# Nanobody substitutions against a bacterial DUF559 domain-containing protein

Target sequence: MTKNKIIPYKPYLKELARELRKNSTIAKVLLWEQIKARRLGFQFHRQVPMDNYIVDFYCHELMLAIEVDGSTHDDEEAVQLDLKRQQKLGNYGVKFLRFEDVDIKNNVENVVKYIEEYIREIE

Starting nanobody: QVQLVESGGALVQPGGSLRLSCAASGFTFRLAILRWYRQAPGKEREWVAGMFSFDGSTSYEDSVKGRFTISRDDARNTVYLQMNSLKPEDTAVYYCNVQFTLSYWGQGTQVTVSS

A model of the two together, with the target as the first chain:
Amino acid sequence: MTKNKIIPYKPYLKELARELRKNSTIAKVLLWEQIKARRLGFQFHRQVPMDNYIVDFYCHELMLAIEVDGSTHDDEEAVQLDLKRQQKLGNYGVKFLRFEDVDIKNNVENVVKYIEEYIREIE
Amino acid sequence: QVQLVESGGALVQPGGSLRLSCAASGFTFRLAILRWYRQAPGKEREWVAGMFSFDGSTSYEDSVKGRFTISRDDARNTVYLQMNSLKPEDTAVYYCNVQFTLSYWGQGTQVTVSS
């Protein structure tokens, strides 16, 4: 089996990622409890630096990022920056699933089923 | 190209009912998350209801439970929000949101509940 692709990142992001792991939202904690320790059959990591960004959850084997967004959508400038981020990371081959915190807080079991179904389609 | 078009917003009296529709084109619902949000003037947009297309499971914000129902029609590729027992505080622009690998938003439809 070939090695997983390594995506470069700016070194200063390592410490920021550590701080984000200490201060995770309830939704991120709930999702992490469901996917950690290869519970879905794949190794996920939390708050993973990539390029100039940090993604919430990432599986190297699948090149799959899972993002948990707050319920804000606010201004068009922030939306455009987020689209550019996803496009830039997509150029490395990273695939994205995005959930709102409300999806997880209200229905984490179905979020996990959704992730499992998505993984089956891309495997 | 994915497009979402909401309709059904109207002026209604308290206690009335409306059904909002969100017609989707450019994808199918199989692995989508379907949501309704609303935004009253001067307030942040808030989530109202959600449905996972995979298994049809639904969830609702506390203030609308028992009054609002999210549903879908896969043949028409349309998401609905049935709103019953409407109150003045339900007055807002209602937005359809559909998510798969990306999130798509409609332009919104105005619901006004006023005597």
């Amino acid at each position: 089996m070939t090695k997983n692709k390594i995506i470069p990142y700016k070194p200063y992001l390592k410490e920021l990622a550590r701080e984000l792991r200490k201060n995770s939202t309830i939704a991120k904690v709930l999702l992490w409890e469901q996917i950690k320790a290869r519970r879905l059959g794949f190794q996920f990591h939390r708050q993973v630096p990539m390029d100039n960004y940090i993604v919430d959850f990432y599986c190297h084997e699948l090149m799959l990022a899972i993002e948990v967004d707050g319920s804000t959508h606010d201004d068009e400038e922030a939306v455009q920056l987020d689209l550019k981020r996803q496009q830039k990371l997509g150029n490395y081959g990273v695939k994205f699933l995005r959930f709102e915190d409300v999806d997880i807080k209200n229905n984490v079991e179905n979020v996990v089923k959704y992730i499992e179904e998505y993984i089956r389609e891309i495997e | 190209q994915v497009q979402l078009v909401e309709s059904g917003g109207a002026l209604v009296q308290p206690g009335g009912s409306l059904r909002l529709s969100c017609a989707a084109s450019g994808f199918t619902f199989r692995l989508a998350i379907l949501r309704w949000y609303r935004q009253a003037p001067g307030k942040e947009r808030e989530w109202v209801a959600g449905m996972f297309s995979f298994d049809g499971s639904t969830s609702y914000e506390d203030s609308v439970k028992g009054r609002f129902t999210i549903s879908r029609d896969d043949a028409r590729n349309t998401v609905y929000l049935q709103m019953n027992s409407l109150k003045p505080e339900d007055t807002a622009v209602y937005y359809c949101n559909v998510q798969f690998t990306l999130s798509y938003w409609g332009q919104g439809t105005q619901v006004t509940v006023s005597s």

The site on this DUF559 protein spans helices, a strand around Arg98 and adjoining loops. Numbering runs sequentially along each chain, without an antibody scheme. All structures and binding outcomes here come from computation, not measurement.

Each mutant is compared with the reference, the best design so far. Initially that is the starting nanobody, which has no reliably predicted pose.

## R35K and L102F

What follows from R35K in CDR1 and L102F in CDR3? Computed binding goes up, and this mutant becomes the reference. A pose emerges in which binder Lys35 forms a salt bridge with target Asp103 and binder Phe102 rests against target Leu83. Charge pairing and hydrophobic packing are both plausible contributors, but neither is isolated.

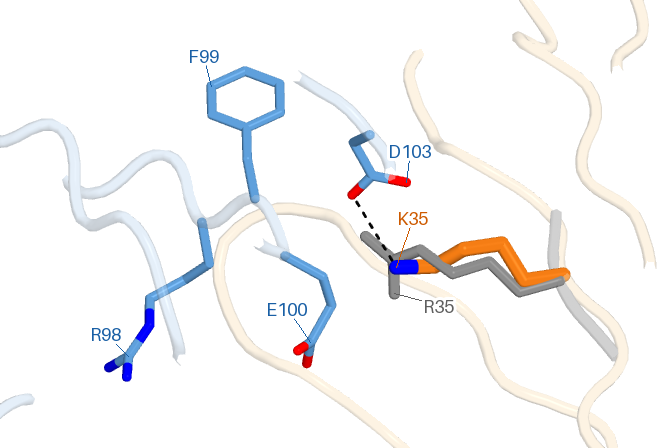
R35K near target Glu100 and Asp103, with the old side chain gray, the new one orange and target residues blue. The close-ups each come from a single predicted structure, whose polar contacts are dashed; the text counts only contacts that most of the models share.

## Q99Y and F100D

How does CDR3 respond to Q99Y with F100D? The predicted effect is negative. Binder Tyr99 keeps glutamine's hydrogen bond to the target Arg98 backbone but loses target Phe99. Binder Asp100 gives up phenylalanine's packing on target Leu97 and Tyr118 and its backbone bond to Arg98, perhaps because a charge suits that surface poorly. Elsewhere, binder Ser59 loses its hydrogen bond to target Asn107.

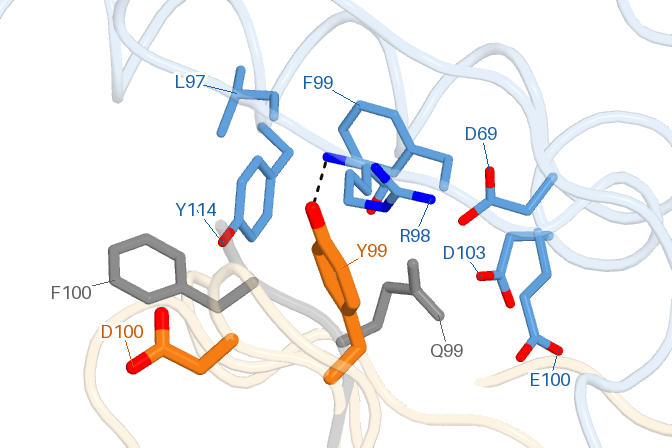
Q99Y and F100D beside target Leu97, Arg98 and Phe99.

## F54W and S57T

What happens when CDR2 takes F54W and S57T? Computed binding goes down, with no dependable pose. In the reference, binder Phe54 lies against target Lys113 and Tyr114, and binder Ser57 hydrogen-bonds to target Asn110. Both replacements are bulkier, so either might crowd the helix.

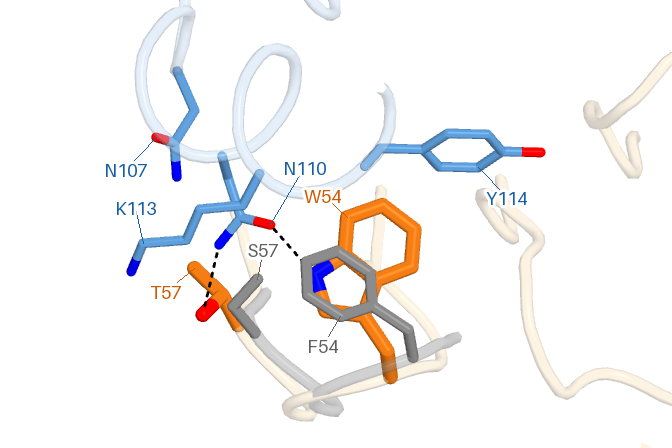
F54W and S57T with target Asn110, Lys113 and Tyr114.

## F52V and S103F

And F52V in CDR2 with S103F in CDR3? The predicted effect is strongly negative, and the pose becomes uncertain. Binder Phe52 normally covers target Asn107, Asn110, Val111 and Tyr114, while binder Ser103 only grazes target Glu100. Valine's shorter reach is the likelier cause, though the new ring could also interfere.

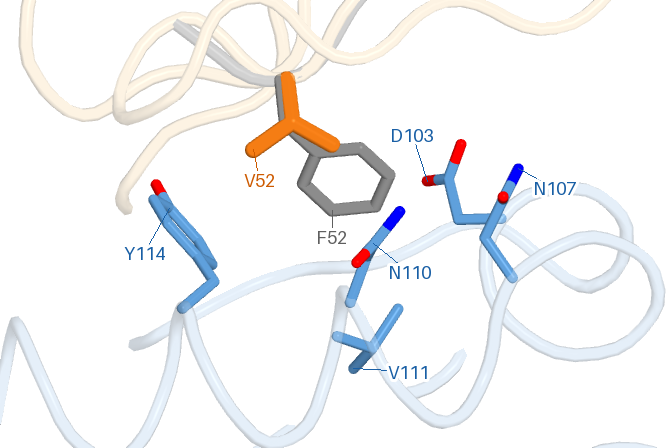
F52V overlaid on the reference pose, near target Asn107, Val111 and Tyr114.

## D55S, T101V and S103D

What does D55S in CDR2 do alongside T101V and S103D in CDR3? Computed binding goes down sharply, leaving no trustworthy pose. Binder Thr101 in the reference makes a backbone hydrogen bond to target Gln86 and packs against target Phe96; the other positions only brush the target. Valine lacks threonine's hydroxyl, and the new aspartate may repel target Glu100, but the cause is unresolved.

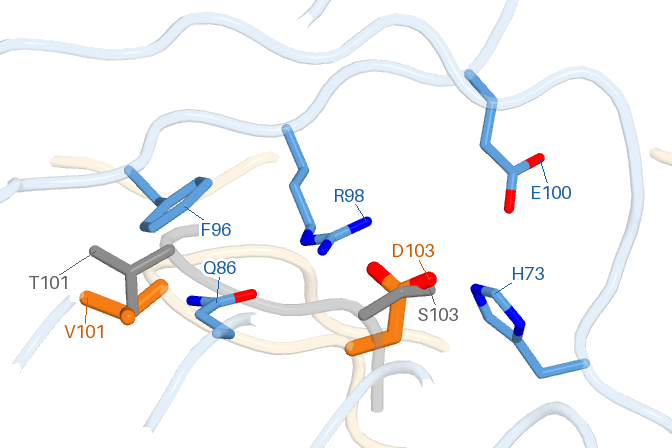
T101V and S103D near target Gln86, Phe96 and Glu100.

## K35N, F54L and F102Y

How do K35N, F54L and F102Y, one per CDR, fare together? Their predicted effect is negative, with no clear pose. Asparagine cannot form a salt bridge with target Asp103, leucine offers target Tyr114 no ring, and tyrosine brings a hydroxyl near target Leu83. Any of these could matter.

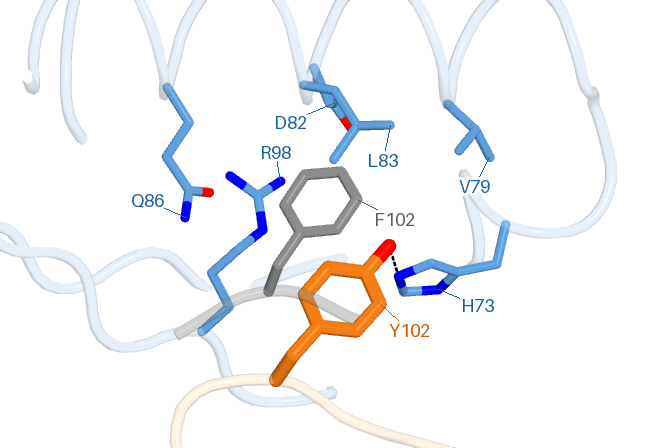
F102Y near target Asp82, Leu83 and Gln86.

## F100W and T101N

What about F100W and T101N, neighbours in CDR3? Computed binding is essentially unchanged, so the reference stays. Packing on target Phe96, Leu97 and Tyr118 disappears, while the backbone hydrogen bonds to target Arg98 and Gln86 survive. This stretch may depend more on its backbone than on its side chains.

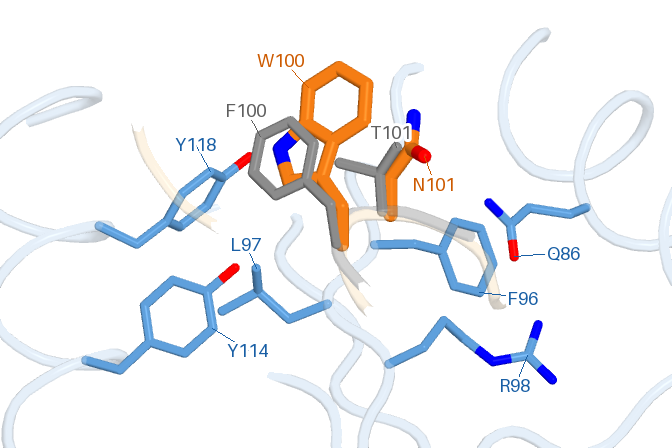
F100W and T101N with target Gln86, Phe96 and Arg98.

## L31N

What does L31N in CDR1 do by itself? The predicted effect is large and negative, and no reliable pose remains. Binder Leu31 nestles among target Tyr114, Glu117, Tyr118 and Glu121, its backbone hydrogen-bonding to Tyr114. Asparagine is similar in size but polar, which suggests that this patch needs a hydrophobic side chain.

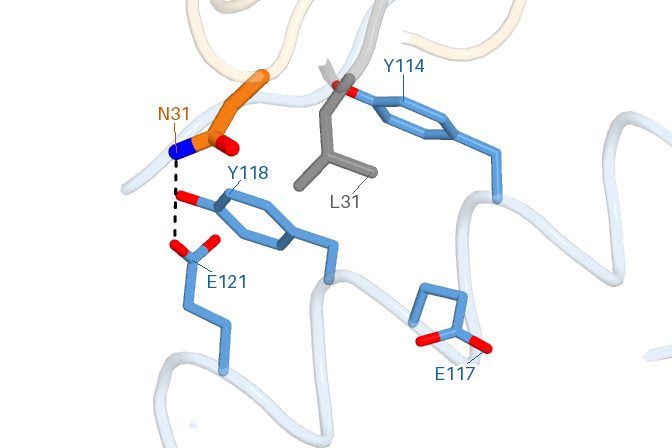
L31N among target Tyr114, Glu117, Tyr118 and Glu121.

## F54W, Q99F and F102W

What comes of F54W in CDR2 with Q99F and F102W in CDR3? Computed binding goes far down, and the placement is uncertain. Larger side chains replace those that meet target Tyr114, Arg98 and Leu83, and the binder loses the Gln99 amide, a hydrogen-bonding group. Crowding is a possible explanation.

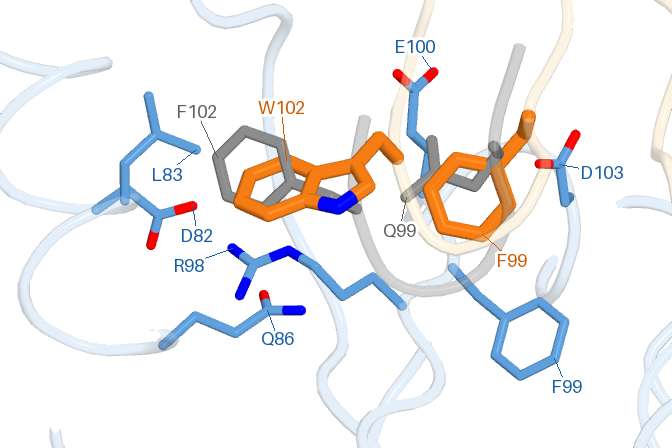
Q99F and F102W near target Leu83, Arg98 and Phe99.

## F54V, T101V and S103G

How does F54V in CDR2 combine with T101V and S103G in CDR3? The predicted effect is strongly negative, without a settled pose. Valine probably cannot cover target Lys113 and Tyr114 as binder Phe54 does. However, T101V also appears in an earlier steep decline, so the blame cannot be assigned.

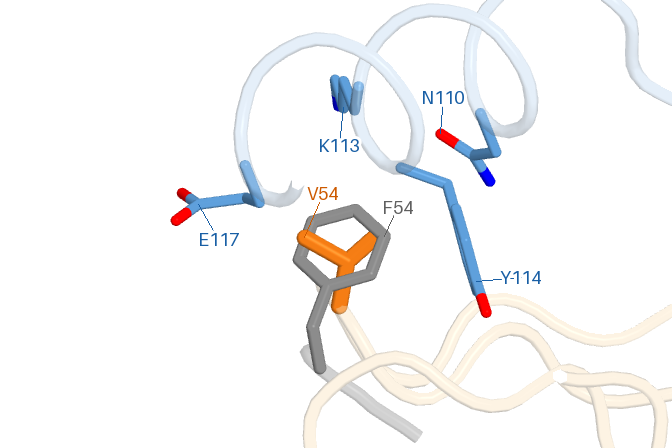
F54V beside target Lys113, Tyr114 and Glu117.

## L31V and F52D

What follows from L31V in CDR1 and F52D in CDR2? Computed binding goes down steeply, and no pose is dependable. Both original residues pack against target Tyr114. Valine shortens one contact, and aspartate puts a charge where a ring meets target Val111, so the hydrophobic centre of the interface probably suffers.

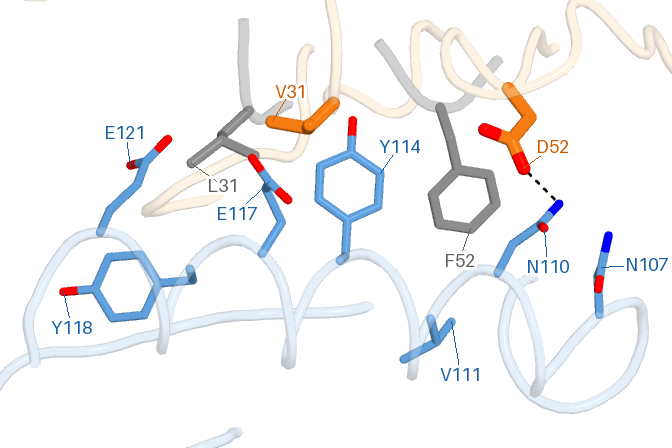
L31V and F52D around target Val111, Tyr114 and Tyr118.

## D55N

What does D55N in CDR2 do by itself? The predicted effect is large and positive, making this mutant the reference. Binder Asp55 hardly reaches target Asn110, whereas Asn55 hydrogen-bonds to it. The neutral amide can donate as well as accept, and shedding a charge may help near this acid-rich helix. The gain comes despite binder Ser59 losing its bond to target Asn107.

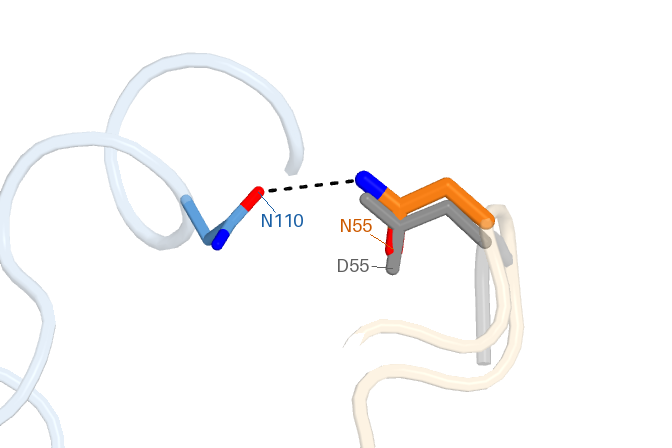
D55N beside target Asn110.

## F52L, N55K and S103E

How do F52L and N55K in CDR2 fare with S103E in CDR3? Computed binding goes down heavily, and the pose is unresolved. The mutant removes both the ring against target Val111 and Tyr114 and the amide bonded to target Asn110. It also puts an acid near target Glu100. Each change could contribute.

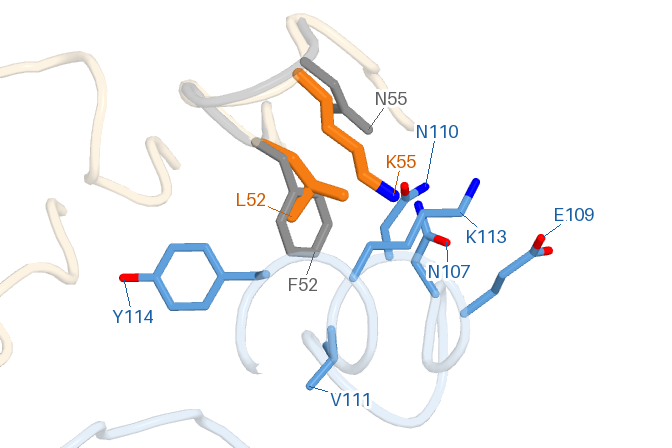
F52L and N55K overlaid on the reference pose, near target Asn110, Val111 and Tyr114.

## S57M and F100W

What about S57M in CDR2 with F100W in CDR3? The predicted effect is negative. Binder Met57 packs against target Asn110 where serine makes a hydrogen bond, while binder Trp100 keeps the backbone bond to target Arg98. Since F100W is tolerated in an earlier pairing, methionine's bulk is the likelier cost.

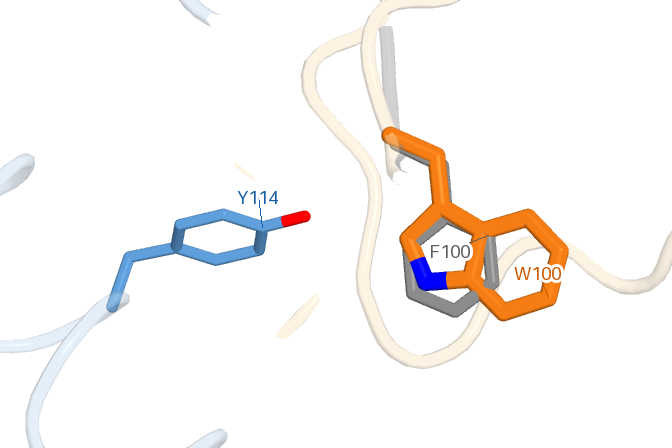
F100W shown with target Tyr114.

## K35R and S57G

What happens with K35R in CDR1 and S57G in CDR2? Computed binding goes up, and both substitutions enter the reference. The restored binder Arg35 keeps the salt bridge to target Asp103 and packs against target Glu100, so lysine is not essential. Binder Gly57 gives up the bond to target Asn110, but may make room for binder Ser59, which now meets target Asn106 and Asn107. Binder Leu31 and Ile33 lose some packing.

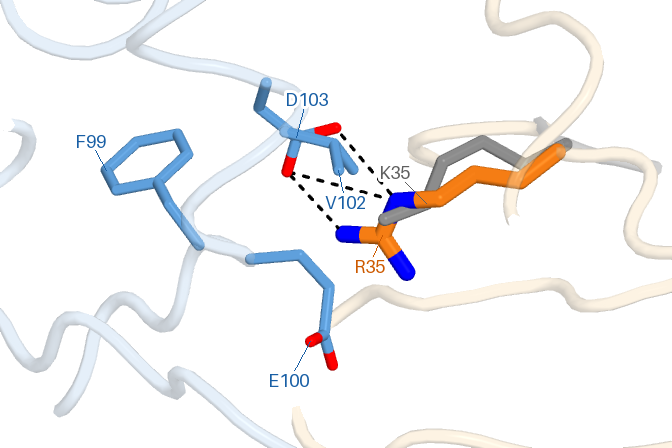
K35R near target Glu100, Val102 and Asp103.

## F102R

What does F102R in CDR3 do by itself? The predicted effect is about neutral, and the reference keeps phenylalanine. Binder Arg102 still lies against target Leu83, presumably through its aliphatic stem, so this contact seems not to require a ring.

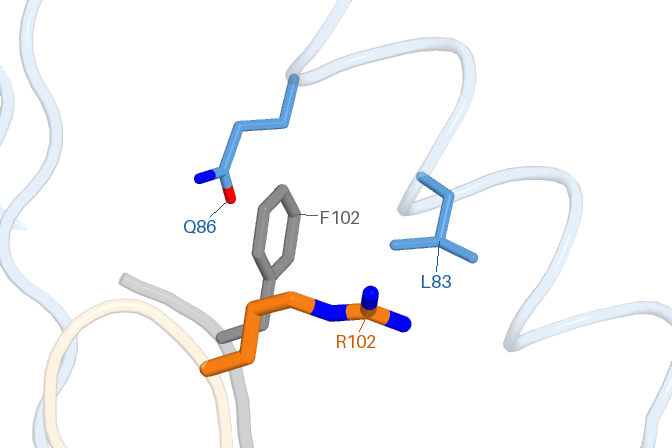
F102R beside target Leu83 and Gln86.

## S53T, T58S and F100G

How do S53T and T58S in CDR2 fare with F100G in CDR3? Computed binding goes up, and the reference adopts all three. Binder positions 53 and 100 make no lasting contact before or after, and 58 still only skims target Asn107. Binder Leu31 regains target Tyr118, while binder Arg30 loses its salt bridge to target Glu117 and binder Gln99 its bond to target Arg98. These contacts do not explain the gain.

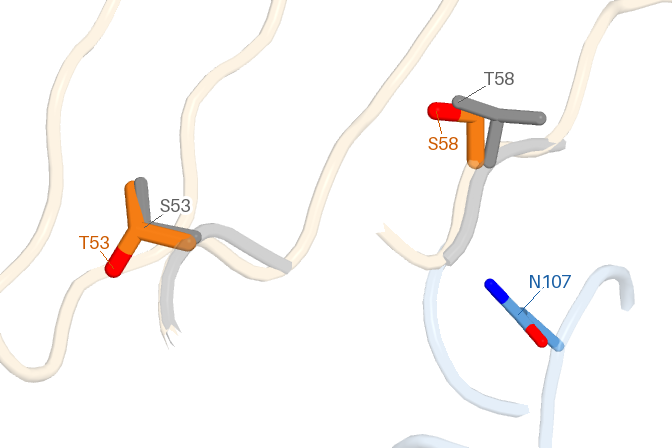
T58S and S53T with target Asn107.

## The resulting design

This last mutant is the best overall, with a confidently modelled interface and computed binding far above the start. It carries S53T, D55N, S57G, T58S, F100G and L102F, with position 35 back at arginine.

Its sequence: QVQLVESGGALVQPGGSLRLSCAASGFTFRLAILRWYRQAPGKEREWVAGMFTFNGGSSYEDSVKGRFTISRDDARNTVYLQMNSLKPEDTAVYYCNVQGTFSYWGQGTQVTVSS

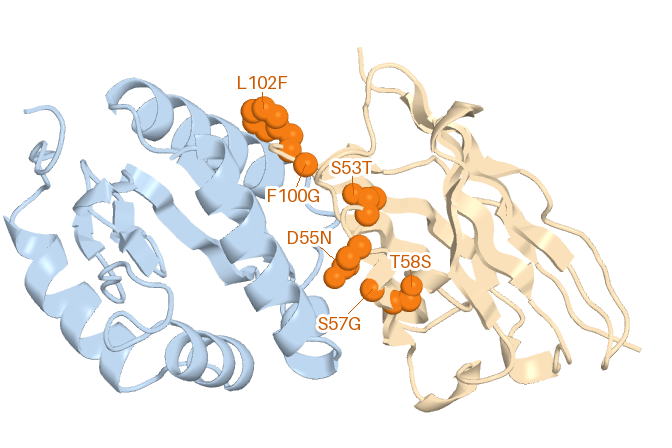
The final complex, with the target pale blue, the binder pale orange and side chains that differ from the start as orange spheres.

## What this target wants

The predictions favor hydrophobic packing around target Tyr114, supplied by binder Leu31, Ile33, Phe52 and Phe54. They also favor a neutral amide at binder 55 for target Asn110, a positive side chain at 35 for target Asp103, and probably a small residue at 57.

Around this centre, binder Arg30 pairs with target Glu121, and framework Trp47 covers target Val102 and Asn106. In CDR3, the backbone at 101 bonds to target Gln86, phenylalanine or arginine at 102 meets target Leu83, and 100 needs no side chain.

The clearest thing to avoid is a polar replacement for binder Leu31. Replacing binder Phe52, Phe54 or Ser103 also consistently accompanies lower computed binding, although those substitutions always come with others.